The target is an antibiotic biosynthesis monooxygenase from Hyphomicrobiales.

Target sequence: MTQTPTKITAILTAHLGKAAELRTLLVGMAPLCRAEPGNLRWDVWRDRTHGERYVLDELYKDAAAVEAHRMTSHYQSYLAKIPELAERTAWILEAVEVV

Starting nanobody, numbered sequentially along the chain: DVQLVESGGGVVQPGGSLRLSCVASGYQLSRLFTGWYRQAPGKEREKVAHINFIGDIDYADSAKGRFTISRDESKNTVYLQMNSLRPEDTAAYYCRAVDFWDVKEYWGQGTLVTVSS

The predicted pose of the binder on its target:
């Protein structure tokens, strides 16, 4: 069977004075997300020229893995907290040309 | 277009009650993460209460025991019952919904709650 990986990219721009708290939240989430059976990658990157901006690089084996991720308690707690810390934009992506 | 329309704000005395409503169009609320947030002048937006994707409810410490979030799926409406109101509850209250699959979030226009003598 061919699995169709699903990528999520999220950009989070911390509110004034919230960058450290945002970083702590995201770093704390990483091991929980990586422990999910269908997660292939969950990495936190920071914009080199805008230190308040973080980028999540997420990869899942298929759409069902994304669904399971969205149902976890750690994801839903993060989702509830984010408006206090940051502006967030995210995209669910499919491969066009990936190795 | 998807819209969240809030109502129920107003001016009340300390100790009073208000019920805020947020009517969604174009979505089934039972499939959304929904919540109430508030922002006082000069302050950051903060969570008041939410209902997550599986229906579990959580309250901010400032709201516990005084506020109740609920959902009426037949009316596609989420409510915030606010009791024992205090001056520090004065803020603009915003309804938020997040689609399960679409990572877009939606905000209402806000409804003002003023608690003053």
């Amino acid at each position: 069977m061919t699995q169709t990986p699903t990528k999520i990219t999220a950009i989070l721009t911390a509110h004034l004075g919230k960058a450290a708290e945002l970083r702590t939240l995201l770093v704390g989430m990483a091991p929980l997300c990586r422990a999910e059976p269908g997660n292939l990658r969950w990495d936190v990157w920071r914009d080199r020229t805008h230190g308040e901006r973080y980028v999540l690089d997420e990869l899942y084996k298929d759409a069902a893995a994304v669904e399971a991720h969205r149902m976890t308690s750690h994801y839903q707690s993060y989702l509830a907290k984010i408006p206090e810390l940051a502006e967030r934009t995210a995209w669910i992506l499919e491969a066009v040309e990936v190795v | 277009d998807v819209q969240l329309v809030e109502s129920g704000g107003g001016v009340v005395q300390p100790g009073g009650s208000l019920r805020l409503s947020c009517v969604a169009s174009g979505y089934q609320l039972s499939r959304l993460f929904t919540g109430w947030y508030r922002q006082a002048p000069g302050k950051e937006r903060e969570k008041v209460a939410h209902i997550n994707f599986i229906g579990d409810i959580d309250y901010a410490d400032s709201a516990k025991g005084r506020f109740t979030i609920s959902r009426d799926e037949s009316k596609n409406t989420v409510y915030l019952q606010m009791n024992s109101l205090r001056p520090e509850d004065t803020a603009a209250y915003y309804c938020r919904a997040v689609d399960f699959w679409d990572v877009k979030e939606y905000w209402g226009q806000g409804t003002l709650v003023t608690v003053s003598s």

Nothing here comes from a binding measurement; every structure and effect is predicted.

## Round 1

What is the predicted binding verdict on W101F+V103E+E105Y? Strongly unfavorable, so the starting design stays. In that design's CDR3, W101 rests against target E67 and hydrogen-bonds to target R70 through its backbone, V103 lies on target A90 and I92, and E105 has no lasting contact. The variant has no reliable placement on the target, and this round cannot show which change is responsible.

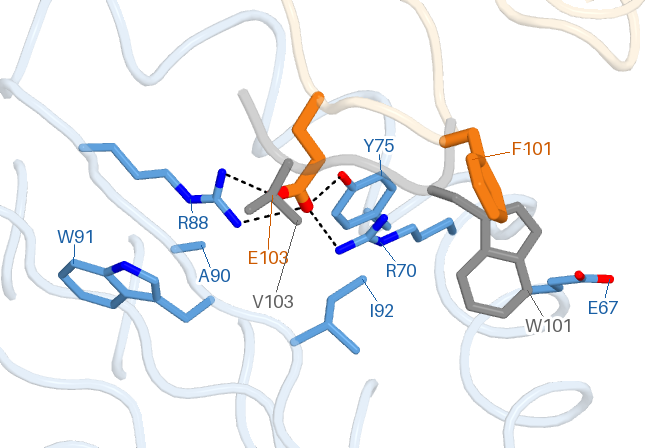
V103E and W101F near target E67, R70 and R88, with old side chains gray, new ones orange and target residues blue. Throughout, dashed lines are the polar contacts of just the one model drawn; the text counts only contacts that most of the models share.

## Round 2

Does V103E alone improve predicted binding? Yes, and it is carried forward. The CDR3 valine leans on target A90 and I92, whereas the glutamate lies along target R70 and forms salt bridges with both R70 and R88. A negative charge appears to suit this pair of arginines better than a small hydrophobic group does. Elsewhere, binder E44 now meets target K18, and binder R45 pairs with target E87.

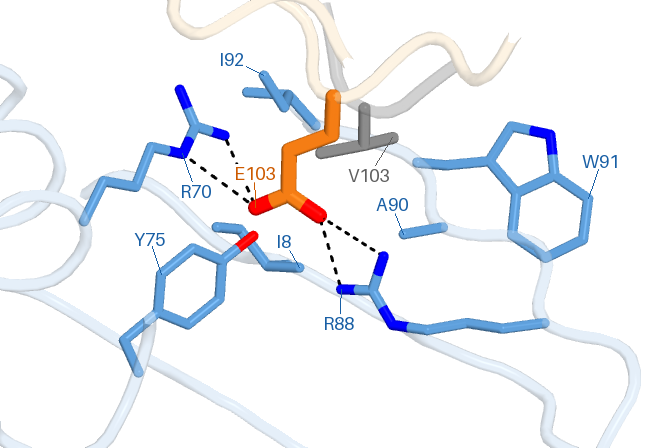
V103E among target R70, R88, A90 and I92.

## Round 3

Does the E105Y variant outperform the best design so far in predicted binding? No, it underperforms badly and is dropped. E105, in CDR3, only grazes target P83 and R88, yet with tyrosine there the complex becomes uncertain. The charge may be useful near R88, or the ring may be too bulky; such light contacts cannot settle it.

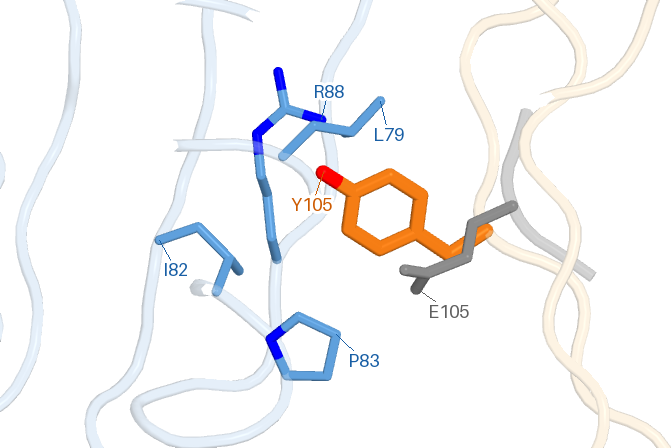
E105Y near target P83 and R88, with the variant laid onto the earlier design's pose.

## Round 4

Is Q28P+F53Y+W101F predicted to be a stronger binder? Yes, stronger, and all three changes join V103E. Binder position 28, in CDR1, has no lasting target contact before or after. In CDR2, Y53 preserves the phenylalanine's contacts with target Q76 and L79, including its backbone hydrogen bond to Q76. In CDR3, F101 keeps the backbone bond to target R70 but leaves target E67. The salt bridge from binder R45 to target E87 also disappears. These contacts do not explain the gain, and no single change can claim it.

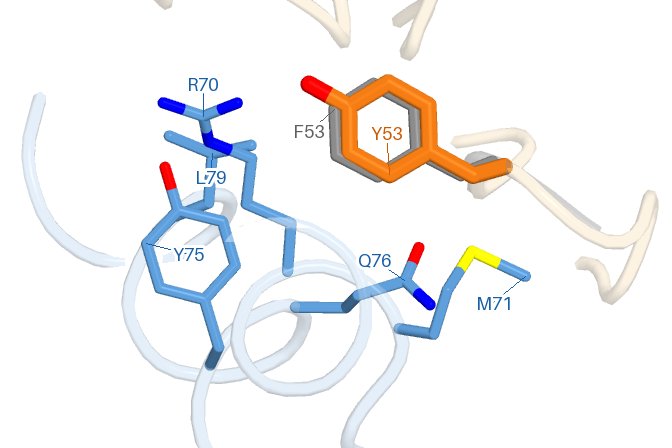
F53Y beside target Y75, Q76 and L79.

## Round 5

If E105Y is made on this updated design, does predicted binding suffer? Yes, severely, so the glutamate stays. Binder E105 now only brushes target P83, and the tyrosine variant again finds no dependable position. The contacts offer little explanation, but the same result on two backgrounds shows that a residue at the fringe is not necessarily free to change.

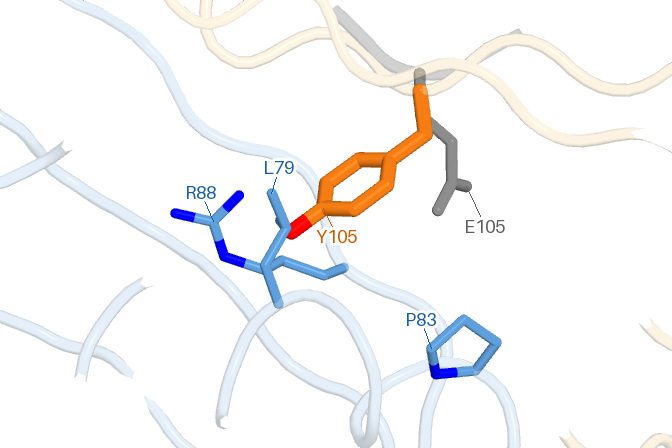
E105Y near target L79, P83 and R88, with the variant laid onto the earlier design's pose.

## Round 6

Which direction does predicted affinity move with F33S+H50P+F100Y? Sharply downward, and the set is discarded. Binder F33 in CDR1 covers target L79 and A80, H50 in CDR2 also meets A80, and F100 in CDR3 spans target E67, R70 and M71. The variant cannot be placed with confidence. Serine removes a hydrophobic surface, proline can distort a strand, and tyrosine adds a hydroxyl to accommodate, so any of them could contribute.

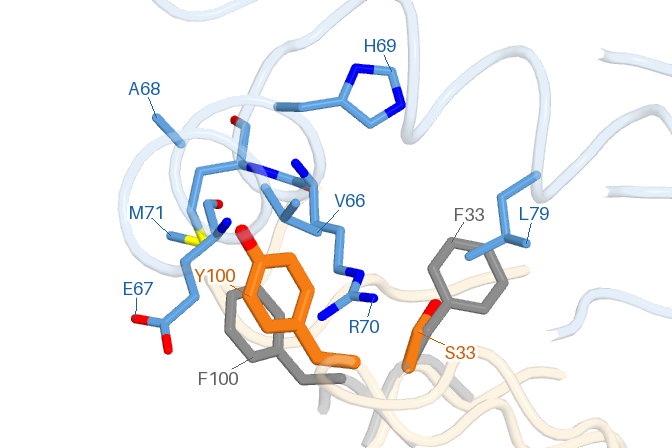
F100Y and F33S with target E67, R70, M71 and L79, the variant laid onto the earlier design's pose.

## Round 7

What is the computed verdict on D56E+V98I+F100I? Much weaker binding, so none is kept. Binder D56, in CDR2, has no persistent target contact. In CDR3, V98 sits against target L79, and F100 against target E67, R70 and M71. No credible complex emerges after the changes. The two CDR3 positions are the likelier suspects, since their side chains must fit the target's surface.

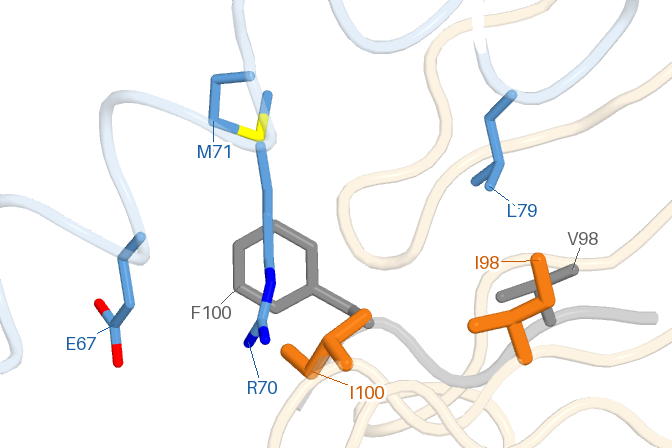
F100I and V98I near target E67, R70, M71 and L79.

## Round 8

Does F100I by itself improve predicted binding? No, it makes binding far worse, and F100 stays. The isoleucine retains the backbone hydrogen bond to target R70 and still touches R70 and M71, but it loses target E67. Binder Y53 also trades target L79 for M71. A broad, flat ring seems to cover this helix in a way that a shorter, branched side chain cannot, even though both are hydrophobic.

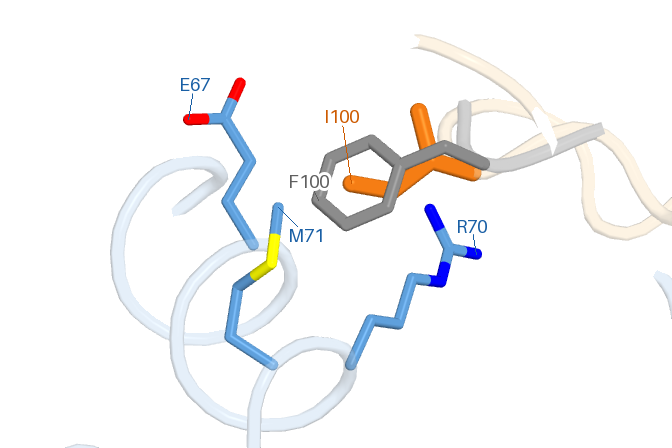
F100I against target E67, R70 and M71.

## Round 9

Does F33L+Y53F+F100I outperform the best design so far in predicted binding? No, it falls far short and is set aside. The binder's rings at these positions normally cover the target's helical surface, with F33 on L79 and A80, Y53 on Q76 and L79, and F100 on E67, R70 and M71. The variant's placement is unresolved. Because F100I is damaging alone, this round says little about the other two changes.

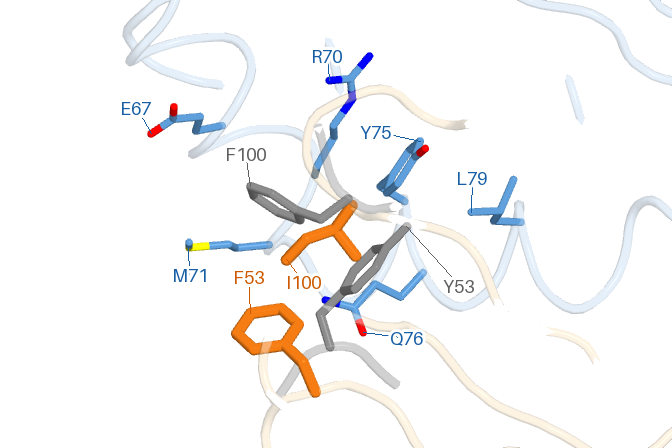
Y53F and F100I near target R70, M71, Q76 and L79.

## Round 10

Is the Y53V variant expected to be a stronger binder? No, it is much weaker, so Y53 remains. The CDR2 tyrosine lies against target Q76 and L79 and makes a backbone hydrogen bond to Q76. Valine loses all of this and touches target M71 instead. Since phenylalanine makes the same contacts as tyrosine, the ring is probably what matters. Even a backbone bond can depend on a side chain to hold the loop in position.

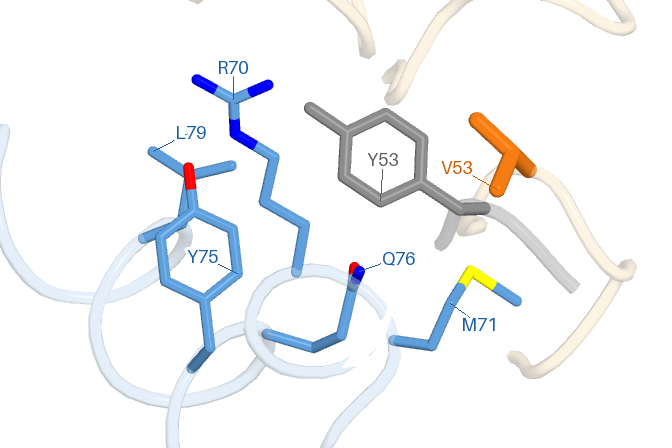
Y53V beside target M71, Q76 and L79.

## Round 11

If D102I is made, does modelled binding suffer? Yes, heavily, and the change is not kept. D102, in CDR3, has only a glancing contact with target I92. Isoleucine might seem a natural partner for that residue, but the variant has no trustworthy binding position. Aspartate often stabilizes turns and may help shape this loop, though the contacts do not establish that.

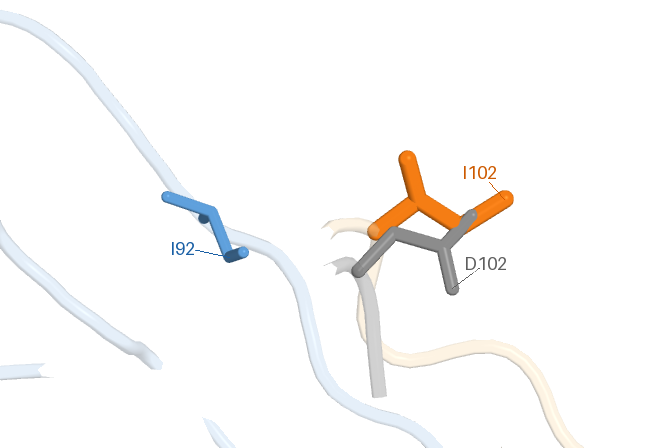
D102I near target I92.

## Round 12

Which way does predicted affinity move with F33I? Steeply downward, so F33 is retained. This CDR1 ring lies over target L79 and A80, a hydrophobic patch on a helix. With isoleucine, the nanobody no longer settles convincingly on the target. As at binder position 100, hydrophobic character alone seems insufficient, and the phenyl ring's particular shape probably counts.

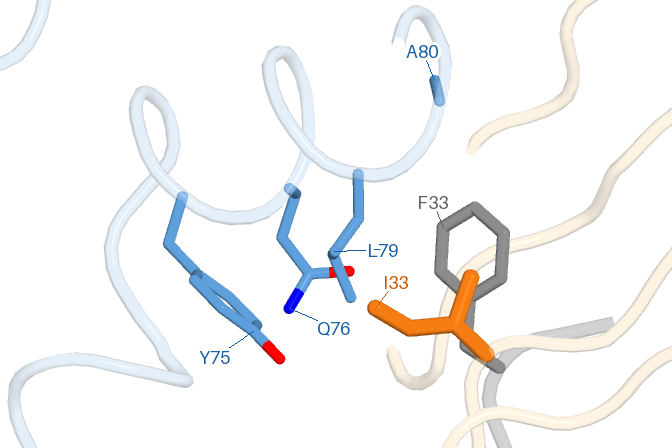
F33I beside target Q76, L79 and A80.

## Round 13

What is the predicted verdict on N52D+F100L+E103D? Far weaker binding, and the set is dropped. In CDR2, D52 touches target Q76 just as asparagine does. In CDR3, L100 keeps only target M71, losing E67, R70 and the backbone hydrogen bond. The shorter D103 still touches target R70, pairs with R88 and gains a hydrogen bond to Y75, but loses the salt bridge to R70.

Around them, binder Y53 gains target M71 as binder I54 loses it, and binder F101 reaches target E67. A weaker hold on target R70 is a plausible cause, though it cannot be assigned to one change.

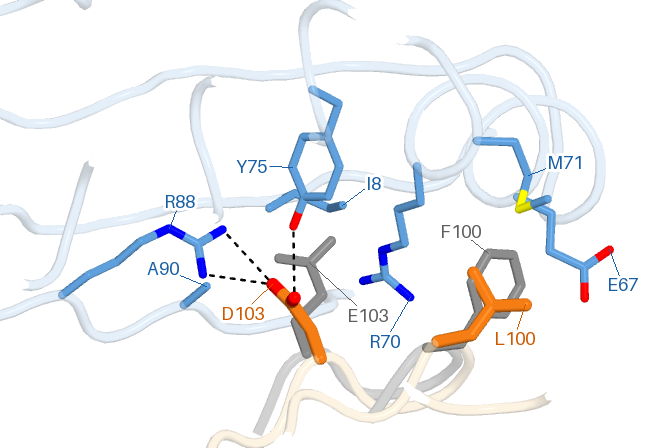
E103D and F100L among target R70, M71, Y75 and R88.

## Round 14

Does D56E on its own improve predicted binding? No, it is roughly neutral, and the best design so far keeps D56. Neither side chain at this CDR2 position makes lasting contact with the target, and the charge is unchanged. This suggests that the loss in round 7 comes from the CDR3 changes.

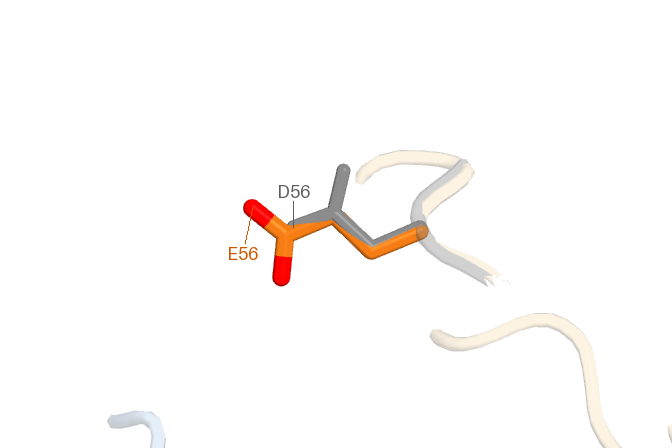
D56E, with no target residue close enough to be drawn.

## Round 15

Does Y53T+F100I+D102T outperform the best design so far in computed binding? No, it trails by a wide margin and is discarded. The changes remove the binder's Y53 ring from target Q76 and L79, its F100 ring from target E67, R70 and M71, and its aspartate near target I92. No reliable arrangement results. All three positions have already proved sensitive to single changes, and F100I alone could account for the drop.

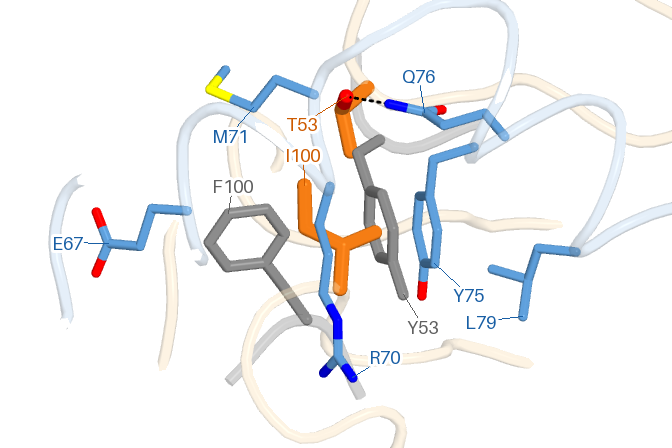
F100I and Y53T near target R70, M71, Q76 and L79.

## Round 16

Is F33W+Y53F+R96N predicted to be a stronger binder? No, it is far weaker, and none of it carries forward. Binder F33 and Y53 both contact target L79, while R96 in CDR3 hydrogen-bonds to the L79 backbone and leans on target P83. The variant's position is uncertain. Tryptophan may crowd the patch, or asparagine may be too short to replace arginine. Y53F is a less likely cause, since earlier designs accommodate phenylalanine there.

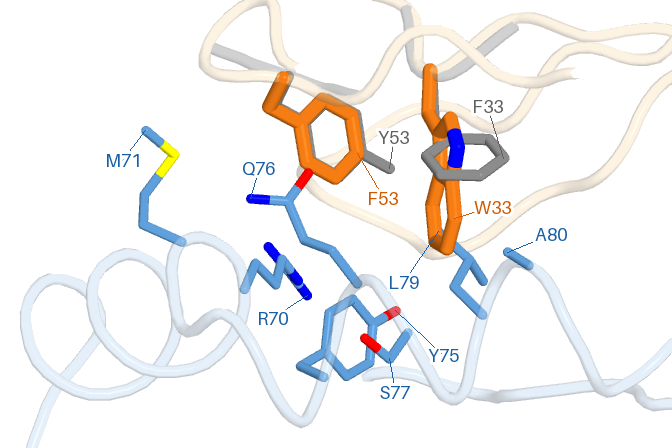
Y53F and F33W near target Q76, L79 and A80, with the variant laid onto the earlier design's pose.

## Round 17

If N52L+D102L+E103Q is made, does predicted binding suffer? Yes, greatly, so the design is left unchanged. Binder N52 normally contacts target Q76, D102 skims target I92, and E103 pairs with target R70 and R88. The variant yields no convincing complex. Glutamine resembles glutamate in shape but cannot form salt bridges, which may matter, although either leucine could also be responsible.

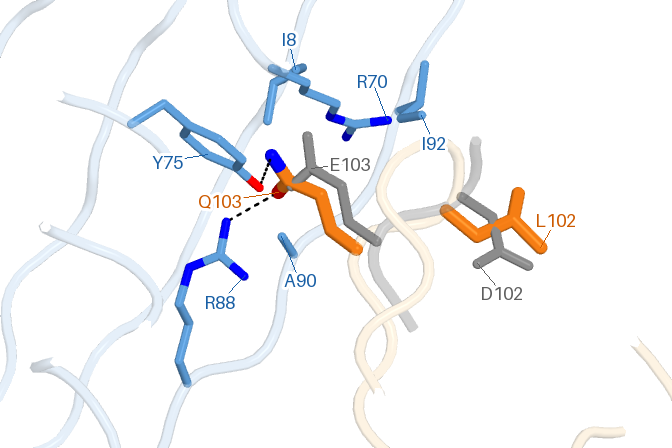
E103Q and D102L near target R70, R88 and I92.

## What this target wants

The best design overall comes from round 4. It carries Q28P+F53Y+W101F+V103E, has a confidently modelled interface, and is predicted to bind far better than the start.

Its sequence: DVQLVESGGGVVQPGGSLRLSCVASGYPLSRLFTGWYRQAPGKEREKVAHINYIGDIDYADSAKGRFTISRDESKNTVYLQMNSLRPEDTAAYYCRAVDFFDEKEYWGQGTLVTVSS

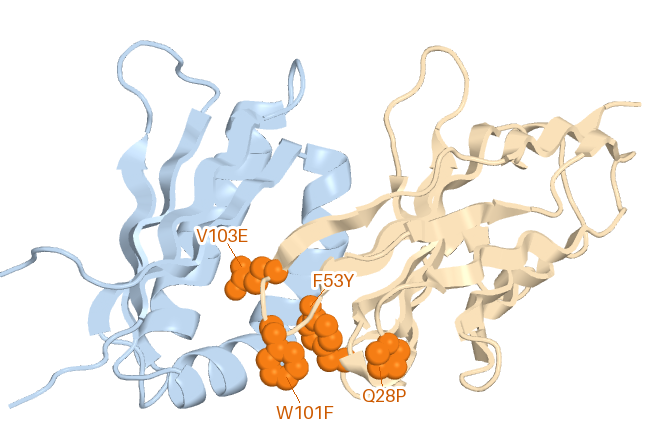
The whole final complex, with the target pale blue, the binder pale orange and side chains that differ from the start as orange spheres.

The predictions favor aromatic rings against the target's helices: binder F33 on L79 and A80, Y53 on Q76 and L79, and F100 on E67, R70 and M71. They also favor glutamate at binder position 103, where it reaches both target R70 and R88. This is the only change shown to help on its own. Target R70 also takes backbone hydrogen bonds from binder F100 and F101.

Supporting contacts are worth preserving, though they are not tested singly. In the CDRs, binder R96 and V98 meet target L79, H50 meets A80, N52 meets Q76, and I54 meets M71. In the framework, binder Y37 bonds to the target's A80 backbone, W107 rests on P83, K47 bonds through its backbone to E84, and E44 forms a salt bridge with K18.

The predictions argue against replacing the rings at binder positions 33, 53 and 100 with small branched side chains. They also disfavor D102I and E105Y, even though those two acidic residues scarcely touch the target.